A tyrosine on a β-strand, with two methionines and several lysines nearby, marks the site examined here on the DUF1801 domain-containing protein from Pedobacter. The binder was a 70-residue minibinder with two helices. All structures were predicted, and every outcome came from scoring those models rather than from measurement.

Target sequence: METATVYTANNGSPAAFKAVIHRLNELCRQKLKGYDEGICYGMPAYKRNGVPELAFDFRDNCLKLYVMKHDLLNRFRQQLRGLSIGKGCIWFTRPEDLDFDVIGHILDTICGSSRTAH

Starting design: SEEEEEREREKSDLLIELKWYKASIKALERRLERRRRSGSSDDEIEEIEEELREIKREYEELKRELRAMA

In silico complex, binder last:
């Protein structure tokens, strides 16, 4: 229960990232229905047909959100302005930088894209 | 320095992404092989082939980025 308890910390500390990660997992479960949740290369990942389509990792006070299909992430470049963005990775150095409305739309787009006829 | 630490962090992130790309390429290649043998539709096979081409292109680009950071 440590992450939920620590989430009540108010100052953008590492504890606040644990709470944000918990909320991110909850949103992924709501949006990525039918995905297999697991660990891929040490990161929580959401997989469809054995292929991870979303993963995230927290290291060195940085939360990284990996989106495998980079074209989907490119659609959100405007909404993600001001963040450090790699090829398929968004870096969040502060927990308040996570915009869960934008992330929810990214997840909807991932789920609505078809890699197979399921 | 701060700049050197940031560069090392970026390099570490690229290495993680390369591993993720490698695993996904292998998974897509296995899935493509299965679908061809099972006689899946041409549209379904082309969809997997297109994704595989895109991921391989991005993988090679990330490899070039990593080499440029050396």

## Candidate 1: Tyr21Ile

The starting design could not be placed reliably on the target, so Tyr21, on its first helix, had no assignable partners. Tyr21Ile scored below the start. The placement stayed uncertain, leaving no contacts to explain the drop.

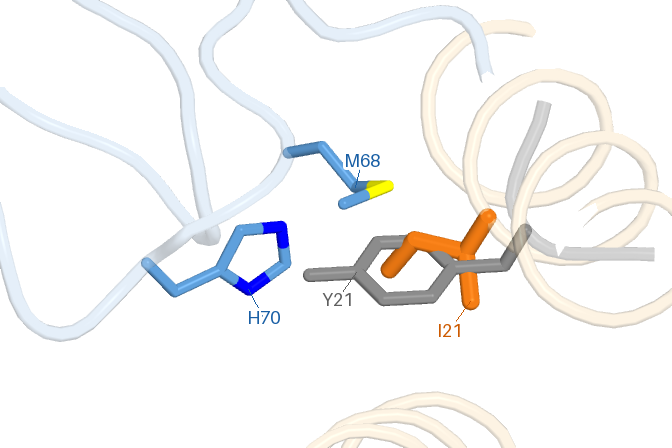
Tyr21Ile near target Met68 and His70, with the old side chain gray, the new one orange and target residues blue. Only one of the repeated predictions is pictured each time, with dashes for its possible hydrogen bonds; only those that persist from model to model count as bonds in the text.

## Candidate 2: Asp13Lys/Arg31Gln

Asp13Lys/Arg31Gln reversed one charge on the first helix and removed another. The pair was inferior by the score, and the binder still had no dependable position.

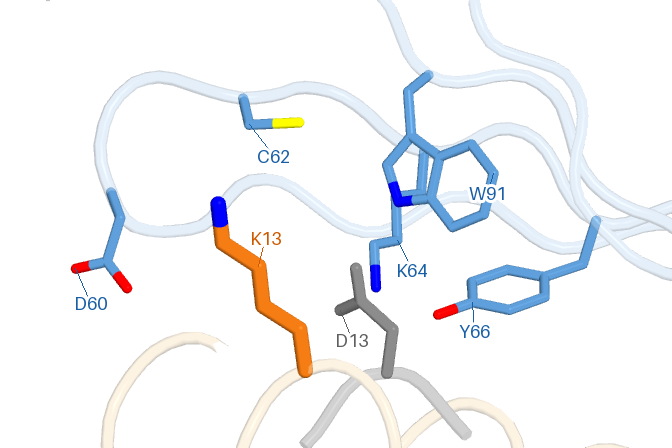
Asp13Lys with target Asp60, Lys64, Tyr66 and Trp91.

## Candidate 3: Glu65Asn

On the second helix, Glu65Asn exchanged an acid for a shorter, neutral amide. Predicted affinity decreased relative to the start, and neither model was reliable enough to say why.

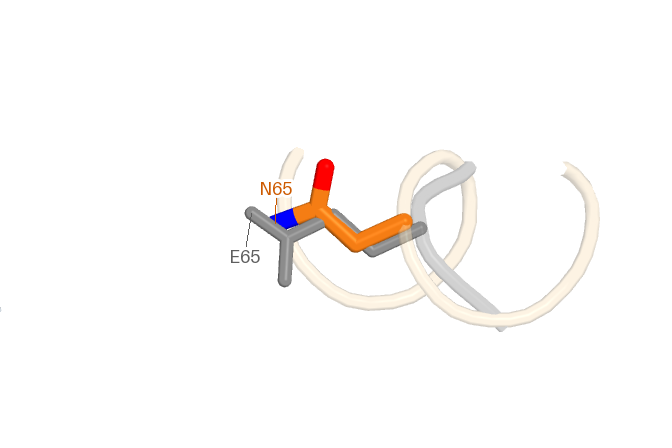
Glu65Asn, with the old binder laid onto the new pose and no target residue near enough to draw.

## Candidate 4: Trp20Asn/Glu65Ser

Trp20Asn/Glu65Ser put a small polar residue on each helix, replacing a large aromatic and an acid. This was predicted to destabilize the complex, whose geometry remained unresolved.

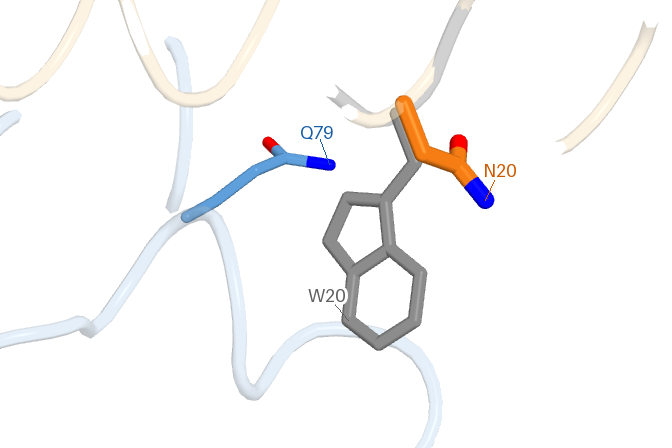
Trp20Asn near target Gln79, with the old binder laid onto the new pose.

## Candidate 5: Asp13Arg/Ala23Val

Asp13Arg/Ala23Val brought a positive charge and a β-branched side chain into the first helix. It scored below the start, again without a trustworthy interface.

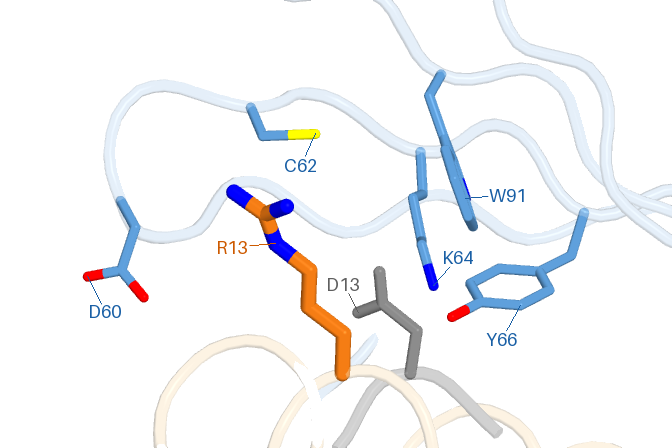
Asp13Arg with target Asp60, Lys64, Tyr66 and Trp91.

## Candidate 6: Ile16Ala/Glu61Lys

Ile16Ala/Glu61Lys trimmed a hydrophobic residue on the first helix and reversed a charge on the second. Predicted affinity decreased and no clear binding mode emerged, so the starting design remained the current lead.

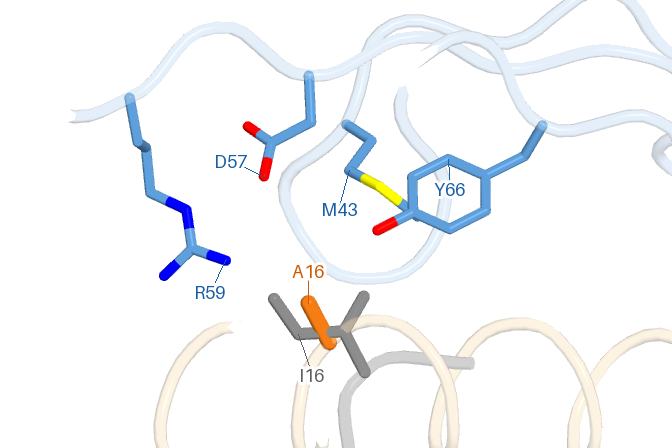
Ile16Ala with target Met43, Asp57, Arg59 and Tyr66.

## Candidate 7: Glu17Ile/Trp20Leu

Glu17Ile/Trp20Leu placed aliphatic side chains one turn apart on the first helix, where neither old residue had definable contacts. The candidate scored far above the start and became the current lead.

The binder now had a defined position. Ile17 lay against target Tyr66, and Leu20 settled among target Cys40, Pro52 and Ala55. This largely nonpolar patch probably suited isoleucine better than a carboxylate, which is costly to bury, and may have lacked room for tryptophan. Neither substitution was tested alone, so the credit belongs to the pair.

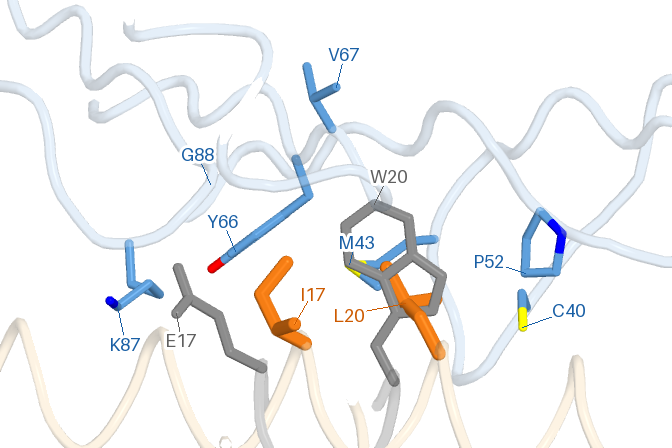
Glu17Ile/Trp20Leu with target Cys40, Met43, Pro52, Tyr66 and Gly88.

## Candidate 8: Lys19Arg/Tyr21Phe

Lys19Arg/Tyr21Phe changed two residues in the new interface. Binder Lys19 had rested on target Tyr41 and hydrogen-bonded to it through its own backbone, while Tyr21 had leaned on target Met68 and hydrogen-bonded to that residue's main chain. The pair was inferior to the current lead by the score.

Both replacements kept their packing partners but lost the hydrogen bonds. Binder Leu20 also traded target Ala55 for Met68. Phenylalanine's missing hydroxyl was a plausible cause, though it was not isolated.

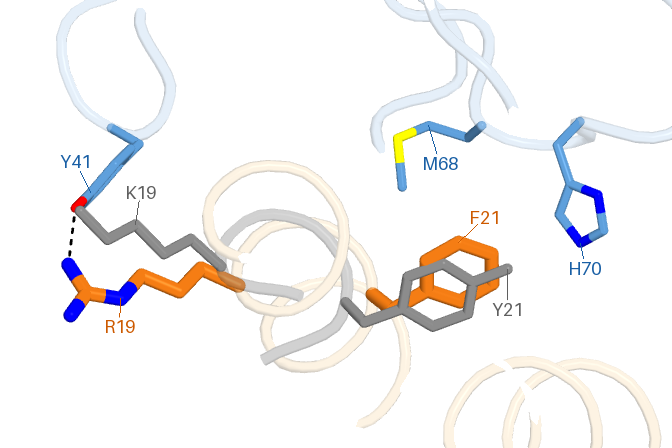
Lys19Arg/Tyr21Phe with target Tyr41, Met68 and His70.

## Candidate 9: Lys19Asn/Glu58Tyr

Lys19Asn/Glu58Tyr replaced the lysine lying on target Tyr41 and a glutamate that only grazed target Lys69. Predicted affinity was essentially unchanged, and the current lead was kept.

Asn19 touched Tyr41 without the hydrogen bond. Tyr58 spread over target Lys69, His70 and Asp71, hydrogen-bonding to the last, while binder Leu62 lost its contact with His70. Gains and losses may have cancelled.

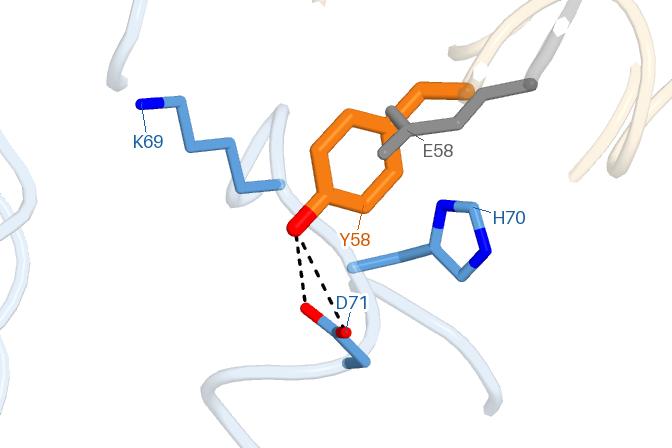
Glu58Tyr with target Lys69, His70 and Asp71.

## Candidate 10: Glu54Lys

Glu54Lys reversed the charge of a second-helix residue that had formed a salt bridge with target Lys69. The substitution was predicted to destabilize the complex. Lys54 found no lasting partner, so the lost charge pairing was the likeliest reason.

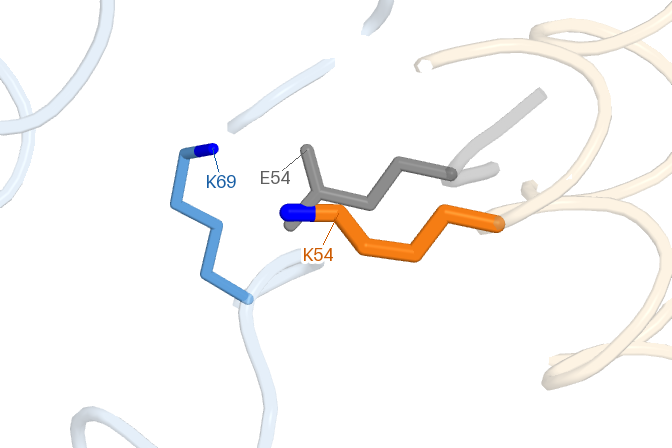
Glu54Lys with target Lys69.

## Candidate 11: Asp13Tyr/Ala23Ser

Before Asp13Tyr/Ala23Ser, binder Asp13 had made a salt bridge to target Lys64, hydrogen-bonded to Tyr66 and touched Cys89. Ala23 had merely brushed target Cys40 and Tyr41. The candidate scored below the current lead.

Tyr13 lay against target Lys64, Tyr66, Cys89 and Trp91 but kept neither polar bond, and Ser23 stayed peripheral. Binder Leu20 lost target Ala55, which suggests that the bulky ring may have shifted the helix.

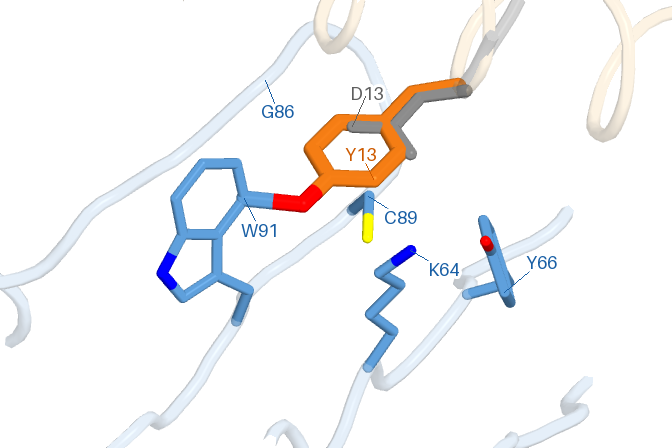
Asp13Tyr with target Lys64, Tyr66, Cys89 and Trp91.

## Candidate 12: Glu54Gly/Glu65Arg

Glu54Gly/Glu65Arg removed the acids paired with target Lys69 and Lys87, respectively. Predicted affinity decreased. Gly54 made no persistent contact, and Arg65 put a positive charge beside Lys87. The lost salt bridges, the repulsion and glycine's poor helix propensity could each have contributed.

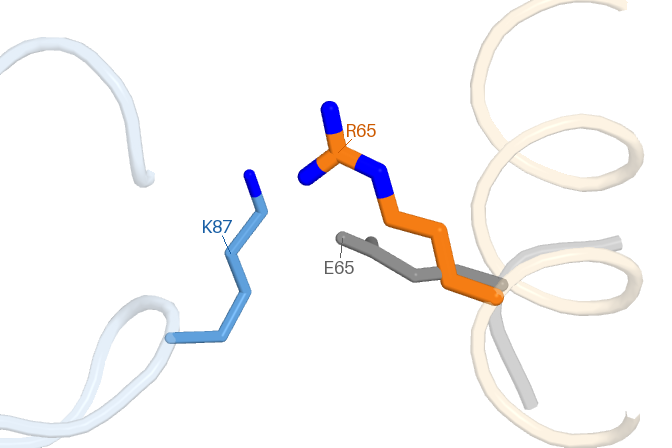
Glu65Arg with target Lys87.

## Candidate 13: Lys19Val/Tyr21Leu

Lys19Val/Tyr21Leu gave aliphatic side chains to the two positions hydrogen-bonded to target Tyr41 and Met68. By the score, the result was inferior. Both residues still touched their partners, but the hydrogen bonds were gone, as was the contact between binder Leu20 and target Ala55. Hydrophobic contact alone seemed insufficient here.

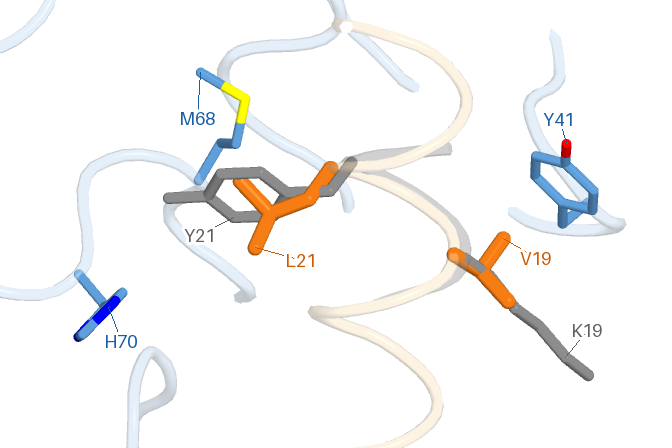
Lys19Val/Tyr21Leu with target Tyr41, Met68 and His70.

## Candidate 14: Glu65Ala

Glu65Ala removed only the acid that bridged to target Lys87. It scored below the current lead. Alanine had no stable contact with the target, and binder Leu20 again slipped from target Ala55. This single substitution was the clearest sign that the Lys87 salt bridge helped seat the binder.

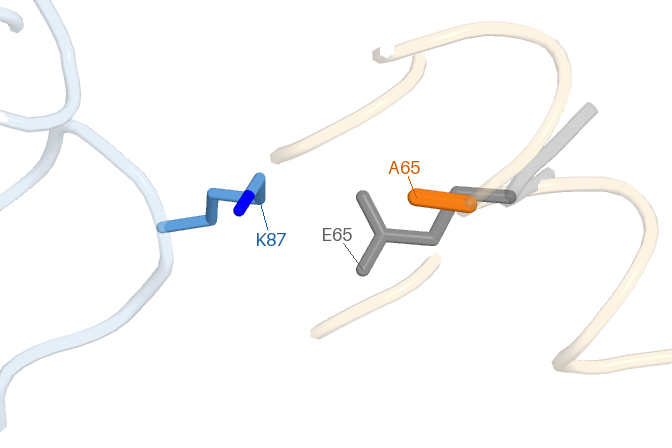
Glu65Ala with target Lys87.

## Candidate 15: Ser24Ala

Ser24Ala took the hydroxyl off a first-helix residue resting against target Val51. It was predicted to stabilize the complex and joined Ile17 and Leu20 in the current lead.

Ala24 kept the Val51 contact, and binder Leu20 now reached target Met68 as well. A methyl group probably suited the nonpolar valine better, and alanine also favors a helix more than serine does.

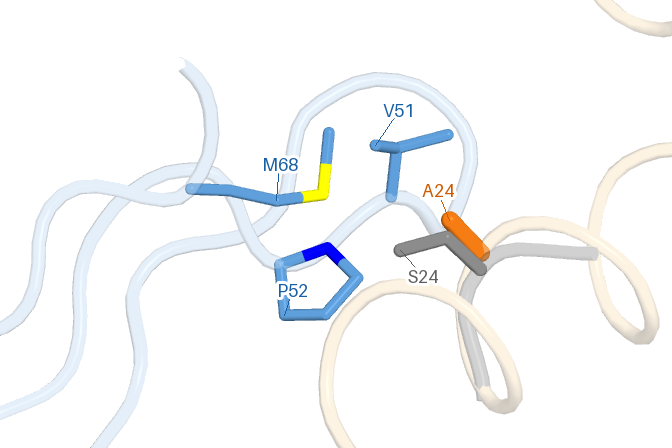
Ser24Ala with target Val51, Pro52 and Met68.

## Candidate 16: Asp13Gly/Glu58Trp

Asp13Gly/Glu58Trp replaced two acids. Asp13 had engaged target Lys64, Tyr66 and Cys89, and in this lead Glu58 had formed a salt bridge with target Arg115. Predicted affinity increased, and both substitutions were carried forward.

Gly13 only skimmed the target, while Trp58 lay against target His70. Binder Glu51 took over the bridge to Arg115 and Leu62 gained contact with target Lys87, although binder Arg31 came close to the like-charged Arg115. The new aromatic packing, or the extra room at position 13, may have outweighed the lost polar bonds; the two could not be separated.

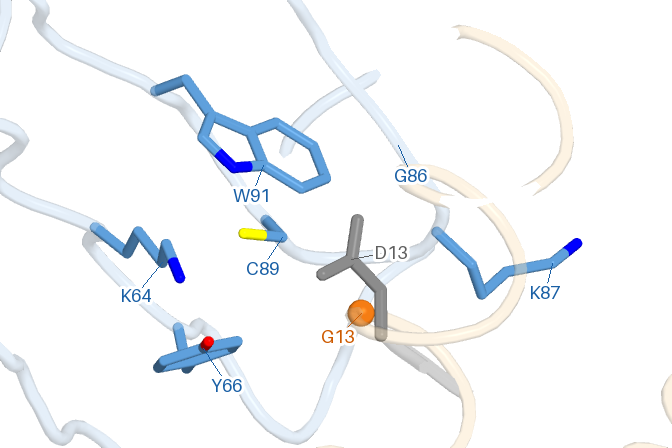
Asp13Gly with target Lys64, Tyr66, Lys87, Cys89 and Trp91.

## Candidate 17: Glu10Gln/Tyr21Ala

Glu10Gln/Tyr21Ala neutralized an acid at the fringe of target Ile85, Gly86, Lys87 and Trp91, and truncated the tyrosine bonded to target Met68. The pair scored below the current lead.

Gln10 hydrogen-bonded to the Ile85 backbone and touched Trp91, but Ala21 hardly reached Met68. Binder Leu20 moved from target Pro52 toward Met43 and Tyr66, while Ala24 and Ala27 lost target Val51 and Gly50. Removing the tyrosine may have loosened this stretch of helix.

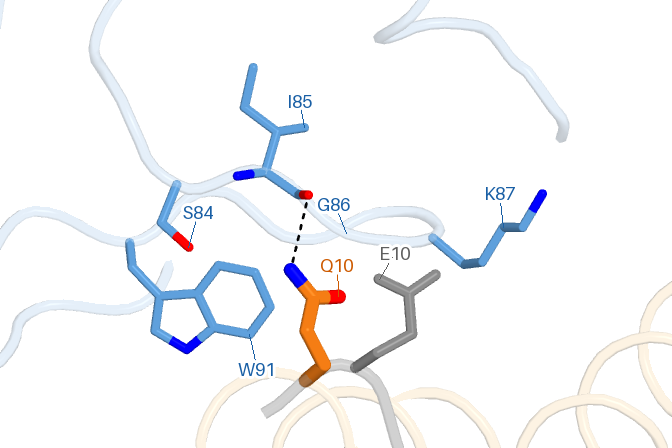
Glu10Gln with target Ser84, Ile85, Gly86, Lys87 and Trp91.

## The resulting design

The best design was candidate 16, carrying Asp13Gly/Glu17Ile/Trp20Leu/Ser24Ala/Glu58Trp. It scored far above the start and had a confidently predicted interface.

Final sequence: SEEEEEREREKSGLLIILKLYKAAIKALERRLERRRRSGSSDDEIEEIEEELREIKRWYEELKRELRAMA

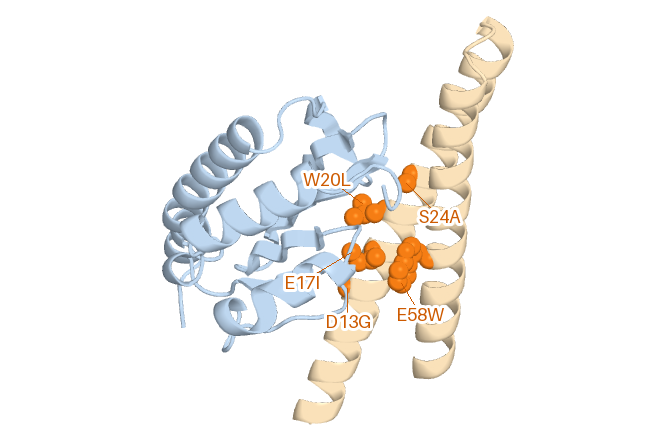
The whole final complex, with the target pale blue, the binder pale orange and side chains that differ from the start as orange spheres.

## What this target wants

The predictions favored a first helix with an aliphatic face: Ile16 and Ile17 on target Tyr66, Leu20 among target Pro52, Ala55 and Met68, and a small Ala24 against target Val51. Beside these, they favored tyrosine at position 21, which can both pack on Met68 and hydrogen-bond to its backbone. Every candidate that replaced it scored lower, although each one with a defined interface also carried a second substitution.

On the second helix, the models preferred acids facing the target's basic residues, notably Glu65 opposite Lys87, with Glu51 pairing with Arg115. Glu54 appeared useful opposite target Lys69 in an earlier lead, though it was not among the final contacts. Tryptophan at 58, against target His70, was favored together with glycine at 13.

The predictions argued against positive charges at binder positions 54 and 65 and, more tentatively, against bulk at 13 or a charged 17 alongside a bulky 20. Extra contacts at the rim brought no predicted gain when the central hydrophobic packing slipped.